# Side-chain preferences at a nanobody interface with deoxyribose-phosphate aldolase

A phenylalanine on a loop of the target, deoxyribose-phosphate aldolase from the Terrabacteria group, lay at the centre of the modelled binding site, surrounded by nanobody side chains. Every structure described here, like every gain, loss or lack of effect, was computed rather than measured.

Target sequence: MIDLKTMSVERFAKVFDMAILAPETQEEAIREGCRQAREYNIAAFYTTPCWTSVVAEALEGSDVKVGAAISFPYGTLTSEMKMAEIDDALKNGATAIDMVINIGALKDGNIDLVKKEIQGQVEKCHNRNALCKTILEIGTLTDKEIAVATRTACECGVDYVKTGTGANILPNEHQLQIMRDYMSDGAKMKFSGIPRQFQLAACLRMIELGVELIGTRSAIQLIDQYKKYLAEKNKE

Starting nanobody: EVQLVESGGGLVQPGRSLTLSCAASGFPVSTEVTGWYRQAPGKQRELVAAILFEIKLYADSVKGRFTISRDNAKNSIYLQMNSLRPEDTALYYCAAYSFRLMKYYWGQGTQVTVSS

Predicted starting complex, target first:
Amino acid sequence: MIDLKTMSVERFAKVFDMAILAPETQEEAIREGCRQAREYNIAAFYTTPCWTSVVAEALEGSDVKVGAAISFPYGTLTSEMKMAEIDDALKNGATAIDMVINIGALKDGNIDLVKKEIQGQVEKCHNRNALCKTILEIGTLTDKEIAVATRTACECGVDYVKTGTGANILPNEHQLQIMRDYMSDGAKMKFSGIPRQFQLAACLRMIELGVELIGTRSAIQLIDQYKKYLAEKNKE
Amino acid sequence: EVQLVESGGGLVQPGRSLTLSCAASGFPVSTEVTGWYRQAPGKQRELVAAILFEIKLYADSVKGRFTISRDNAKNSIYLQMNSLRPEDTALYYCAAYSFRLMKYYWGQGTQVTVSS
């Protein structure tokens, strides 16, 4: 749990998984994002799998994680193709894996399928010392479905449970609190879907609620805003 | 139902002060992010100030001149605007974002005009 009263700029930077996931993304944007990620020393830089090797090269020698988004954003690949996508990303240098669950299977009560996919993710990630982060897309789920999905992911041994992709129905605070209530001690929370307005305040609220990672395109701007906030606060 | 009602706008000379008020209903100002946006003609709406708990955030253009505050008992937020400049001329909106509902709420705006 991060203490907002004592959080340094450096500690705030480590809250961010910066992402560039748009389908029209060009290599120059990936490389520039990596330069910024290294300069600010954020937690991870995320791309789609076709860019993973470029990110791994660009972040070589830093402690910024190489993040890959798997079956993103829908979670609708077959289980076999999800596993193949994870294998490919890890082979290409990924050190953190965000996989979207099969949301429809969860809603149908096919928990065995959801569990097997998460177990496969955990096994592949941990065999390579990579972080395993499972996306539940809680904005699309009922309270009971959130509780079941959260418990299932935690029992499988994920490192993080992530609220959503940012691409579908965004979660509200009630849904986040249900996820928080069903978290185990062995896993941490990642949030995506920071609103367009009041972005810095929203990040600070999510941290207060126990979120330890925030996925956003705006990481650099938010870190700069926090630096300015602390400078003004210290003059008081 | 959430409502935000601004007041306190007007025409003022450069260098003078104004206080904007925003009365909120339907949610407590103490637990949500609230603040002020402004929109000058032909410009995009921009953040002026925000408050969440004891955290106050300001746009660079107003730092040192504007102060946001909150009165929990009156469920209201305020913007004290000192040393007003012609560039501060805009329609000022009280705004809130409910994390519980993932929804924005906007007032209708109050006009501030700074001219000699």

Numbering is sequential along each chain and follows no antibody scheme. Residues numbered up to 116 in this text belong to the binder, and all higher numbers to the target.

At the start, the binder's V33, Y37, L47, A50, A95 and Y97 enclosed that phenylalanine, F198. CDR2 lay against helical target residues, including L204, R205 and Y229, while CDR3 reached the loops bearing P171 and P195. Each variant was made from the working design, the best obtained up to that point.

## CDR2 and CDR3 across the helices and loops

The first variant combined L to G at position 52, R to E at position 100 and Y to D at position 104, and was predicted to bind worse than the starting design. L52 in CDR2 had rested against A201 and R205. In CDR3, Y104 had covered P195 and Q197 and hydrogen-bonded to the backbone of R196 and Q197, whereas R100 only grazed the target. No reliable pose emerged, so lost packing is only a plausible explanation.

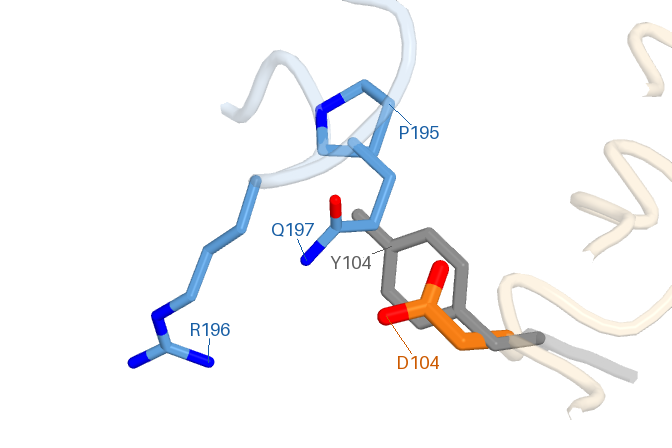
The swap of Y to D at position 104 beside P195, R196 and Q197, with the old side chain gray, the new one orange and target residues blue. Throughout, dashed lines are the polar contacts of just the one model drawn; the text counts only contacts that most of the models share.

Swapping L to Y at position 57, F to Y at position 99 and R to E at position 100 appeared to compromise computed binding. L57 had met L200, A201 and Y229, and F99 had lain against E173, A202, R205 and M206. These partly nonpolar surfaces may accommodate added hydroxyl groups poorly, but the variant could not be placed with confidence.

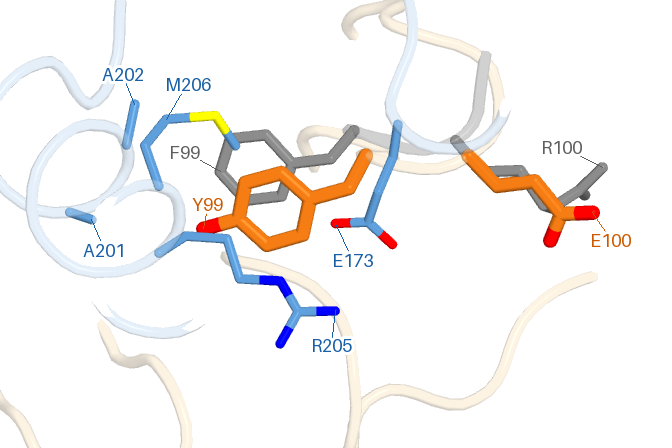
F to Y at position 99 and R to E at position 100, laid onto the earlier pose near target E173, R205 and M206.

With A to V at position 95, F to G at position 99 and R to Y at position 100, the binder was expected to bind less tightly. A95 had touched F198, where valine might crowd the ring, and glycine removed the whole side chain of F99. The new contacts were uncertain.

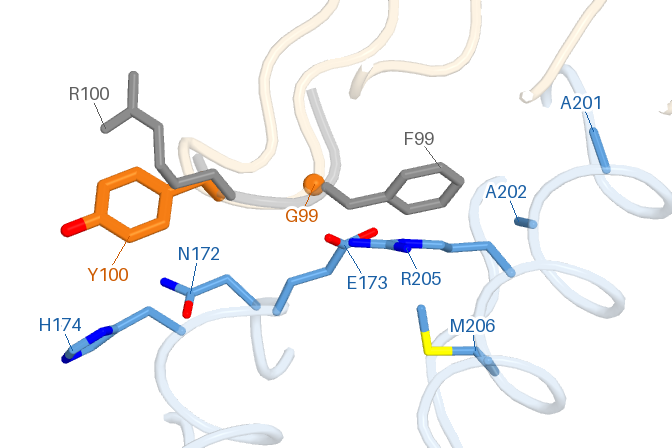
F to G at position 99 and R to Y at position 100, with target N172, E173, R205 and M206.

A variant carrying A to V at position 50, F to S at position 99 and Y to Q at position 104 also bound worse in the prediction. It enlarged another alanine facing F198 and replaced aromatic rings with smaller polar groups. Without a dependable pose these effects could not be separated, and the starting sequence remained the working design.

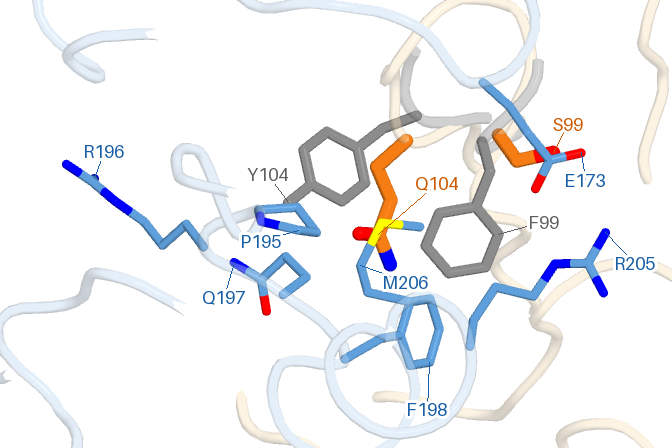
F to S at position 99 and Y to Q at position 104, laid onto the earlier pose near target E173, P195, Q197 and R205.

## The pocket around target F198

The single swap of Y to L at position 97 appeared to boost predicted binding greatly. Leucine kept the tyrosine's contacts with P195 and F198. Elsewhere, the backbone of T31 gained a hydrogen bond to R205, V33 reached R205, and L52 met L204. The smaller hydrophobic residue probably let the nanobody settle closer against the helix. This variant became the working design.

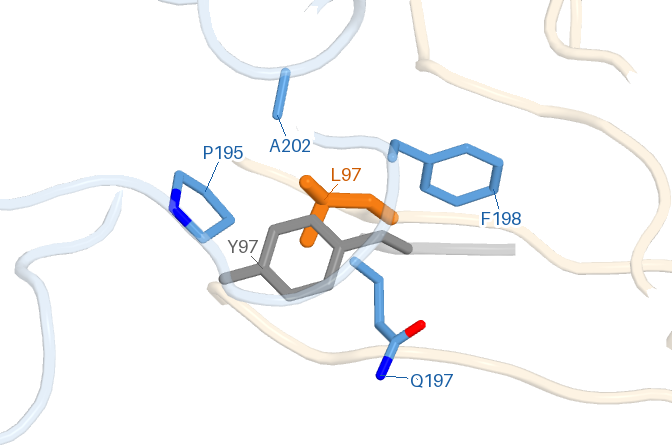
Y to L at position 97, with target P195, Q197, F198 and A202.

With G to F at position 35, the binder was expected to bind far less tightly. This CDR1 glycine had only skimmed F198, and the variant had no credible pose. The absence of a side chain may have left room that the target's ring needed.

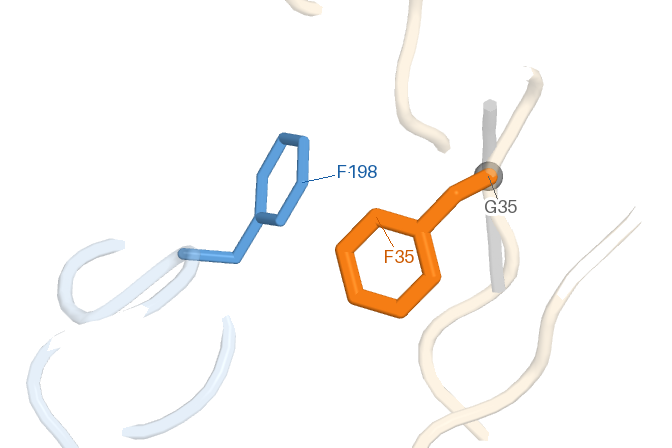
G to F at position 35, beside target F198.

Next to the working design, a variant with F to M at position 53, I to L at position 55 and L to V at position 97 was predicted to bind much worse. M53 scarcely reached E208, on which F53 had rested, while L55 retained L204 and Y229. V97 kept P195 and F198 and added Q197. V33 lost R205, F99 lost L209, and Y37 lost its hydrogen bond to Q197. This suggested altered seating, although the contacts did not fully explain so large a decline.

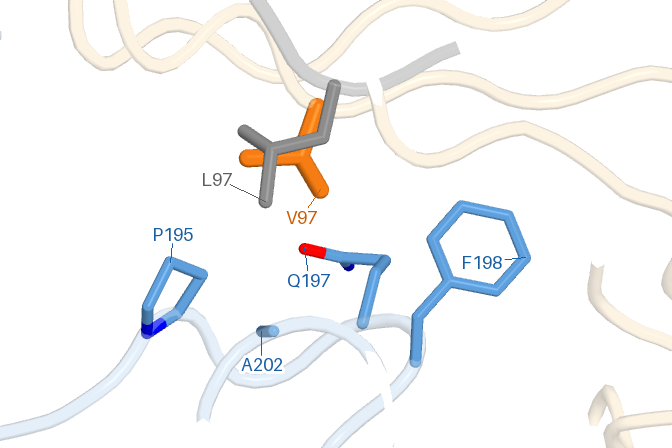
L to V at position 97, with target P195, Q197 and F198.

## The CDR3 tip and the polar rim

Swapping T to N at position 31, R to T at position 100 and M to D at position 102 appeared to compromise modelled binding severely. T31 had bonded to R205 through its backbone, R100 was peripheral, and M102 had lain along L170, P171 and N172. A short, charged aspartate would probably replace that methionine poorly, but no trustworthy pose was available to support this.

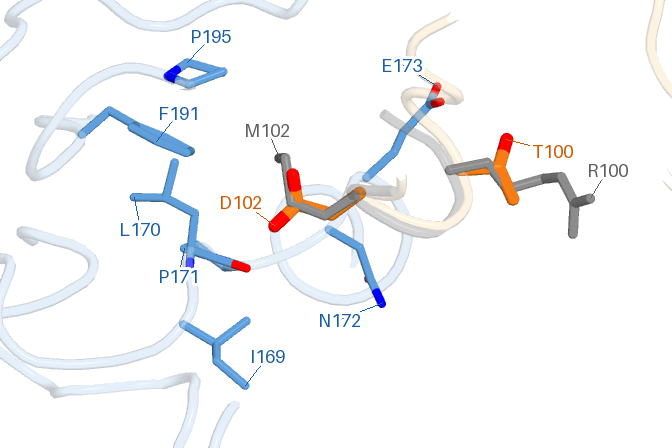
M to D at position 102 and R to T at position 100, laid onto the earlier pose near target L170, P171, N172 and E173.

With F to R at position 53, L to V at position 101 and Y to T at position 104, the binder was expected to bind more tightly. R53 formed a salt bridge with E208, despite the nearby positive charge of R205. T104 gave up the tyrosine's contacts with P195 and the target backbone but touched and hydrogen-bonded to Q197, while Y37 lost its hydrogen bond to that residue. Position 101 remained marginal. The new polar pairings may have supplied the gain, though neither was tested alone. All three swaps were carried forward.

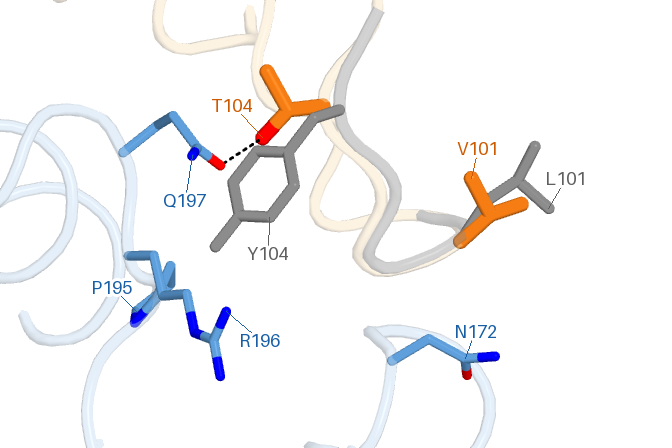
Y to T at position 104 and L to V at position 101, with target N172, P195, R196 and Q197.

Against this working design, a variant with L to I at position 57, L to I at position 97 and F to A at position 99 was predicted to bind worse. I57 lost Y229 and I97 lost A202. A99 gave up the backbone hydrogen bond with E173 and the ring's packing against P195, A202, R205, M206 and L209, while M102 shifted from L170 and P171 to P195. A new salt bridge between E32 and R205 apparently did not compensate.

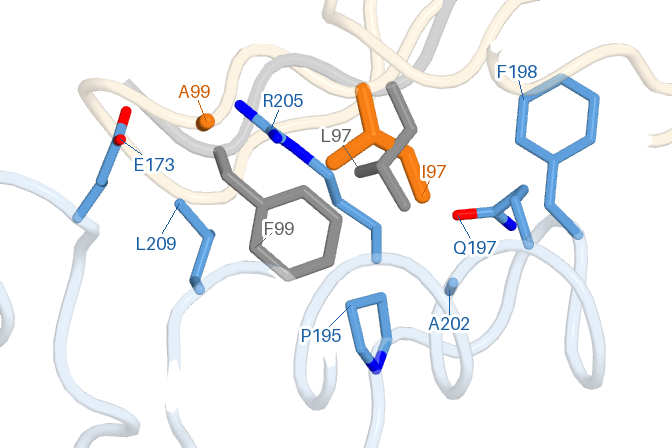
F to A at position 99 and L to I at position 97, with target E173, P195, F198 and R205.

## The helical face and adjoining CDR3 positions

Together, V to I at position 33, R to K at position 100 and V to E at position 101 appeared to improve computed binding. I33 in CDR1 retained F198, A201 and R205 and extended to A202, whereas positions 100 and 101 still only brushed the target. Better filling by isoleucine's extra carbon was a likely cause, although it was not isolated. The variant became the working design.

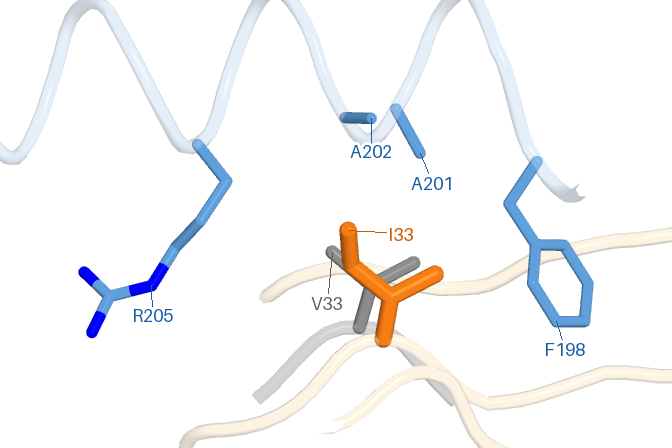
V to I at position 33, with target F198, A201, A202 and R205.

With K to V at position 100, the binder was expected to bind about as tightly. Neither residue made much contact with N172 or E173, suggesting that charge and length mattered little here. Lysine was retained.

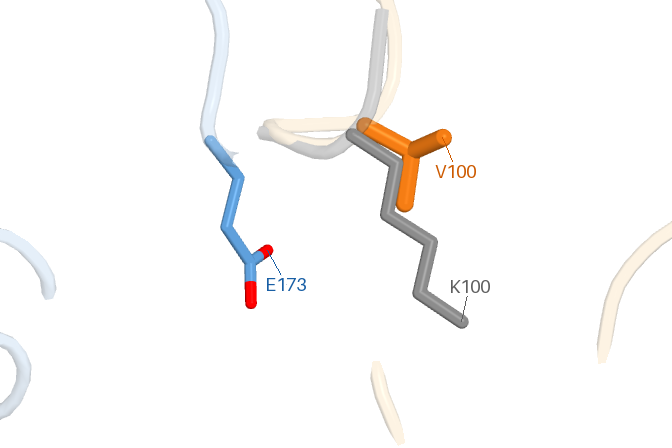
K to V at position 100, beside target E173.

A variant with R to F at position 53, K to I at position 56 and F to L at position 99 was predicted to bind worse than the working design. F53 leaned on R205 but could not form the salt bridge to E208, and position 56 stayed at the fringe of Y229. L99 preserved the backbone hydrogen bond with E173 and contact with R205, yet lost A202, M206 and L209, presumably because leucine spans less surface than an aromatic ring.

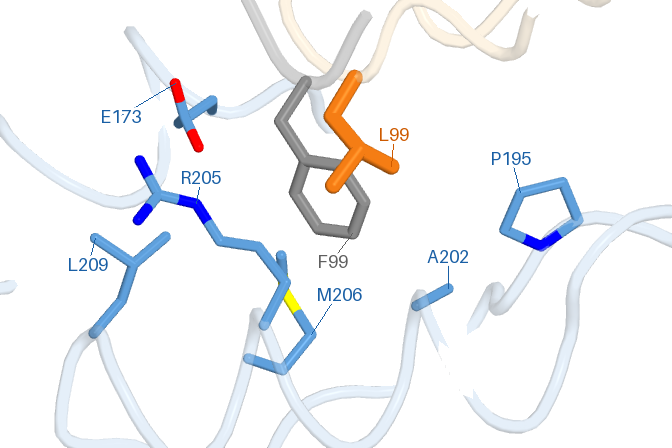
F to L at position 99, with target E173, A202, R205, M206 and L209.

Swapping A to L at position 96 appeared neutral for predicted binding. Both residues had only glancing contact with F198. Lying between positions 95 and 97, which faced the ring, this side chain probably pointed away from it. Alanine was kept.

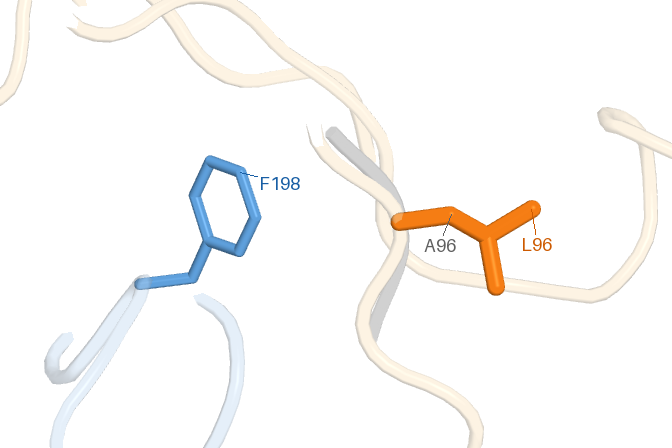
A to L at position 96, beside target F198.

## The pocket walls and the patch at target Y229

With I to L at position 55, L to Y at position 97 and T to D at position 104, the binder was expected to bind far less tightly. L55 again kept L204 and Y229, but Y97 held P195 without F198, and D104 lost the hydrogen bond to Q197. L52 also parted from L204, and F99 exchanged L209 for P195. The earlier single swap at position 97 suggested that tyrosine accounted for at least part of the loss.

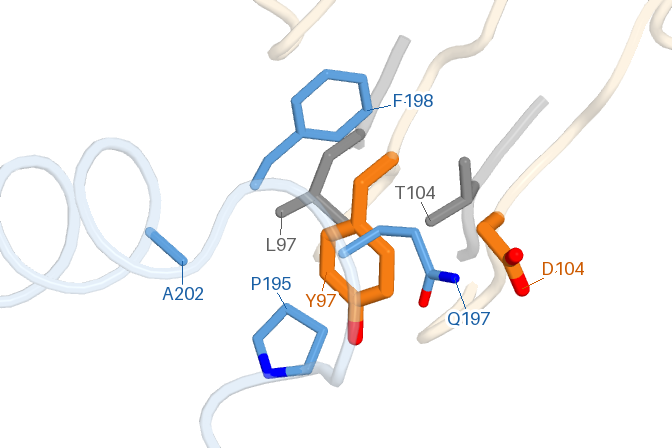
L to Y at position 97 and T to D at position 104, with target P195, Q197 and F198.

Next to the working design, a variant with I to D at position 33, I to M at position 55 and L to I at position 97 was predicted to bind much worse. D33 made almost no contact, and L47 and A50 came away from F198, although I97 still touched it. M55 kept Y229 but left L204 for E232, K233 and E236, and L52 lost L204 too. Placing a carboxylate among nonpolar groups is costly and may have disrupted the pocket.

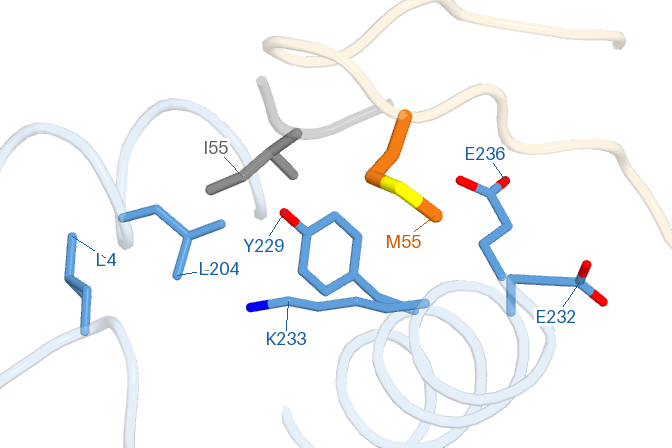
I to M at position 55, with target L204, Y229, E232, K233 and E236.

## The interface as a whole

The best design overall carried I33, R53, L97, K100, E101 and T104 in place of the starting residues. It was predicted to bind far better than the starting nanobody, with a confidently modelled interface.

Final sequence: EVQLVESGGGLVQPGRSLTLSCAASGFPVSTEITGWYRQAPGKQRELVAAILREIKLYADSVKGRFTISRDNAKNSIYLQMNSLRPEDTALYYCAALSFKEMKTYWGQGTQVTVSS

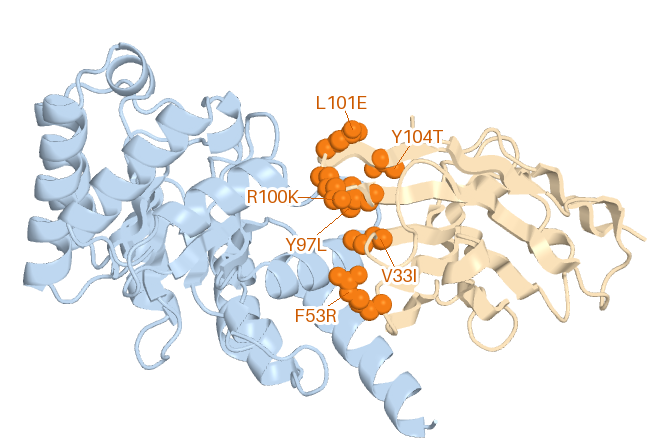
The whole final complex, with the target pale blue, the binder pale orange and side chains differing from the start as orange spheres.

The predictions favored a close-fitting hydrophobic pocket for target F198, with leucine at binder position 97, isoleucine at 33 and small residues at 35, 50 and 95, alongside Y37 and L47. Of these preferences, only those at 97 and 35 rested on single swaps. Around the pocket, the favored designs kept aliphatic residues at 52, 55 and 57 against the helices, phenylalanine at 99 and methionine at 102. At the rim they paired arginine at 53 with target E208 and threonine at 104 with target Q197, while positions 96 and 100 tolerated the single swaps tried. The predictions argued against a large ring at 35 or tyrosine at 97 and, less directly, against β-branched residues at 97, smaller side chains at 99, and aspartate at 33, 102 or 104.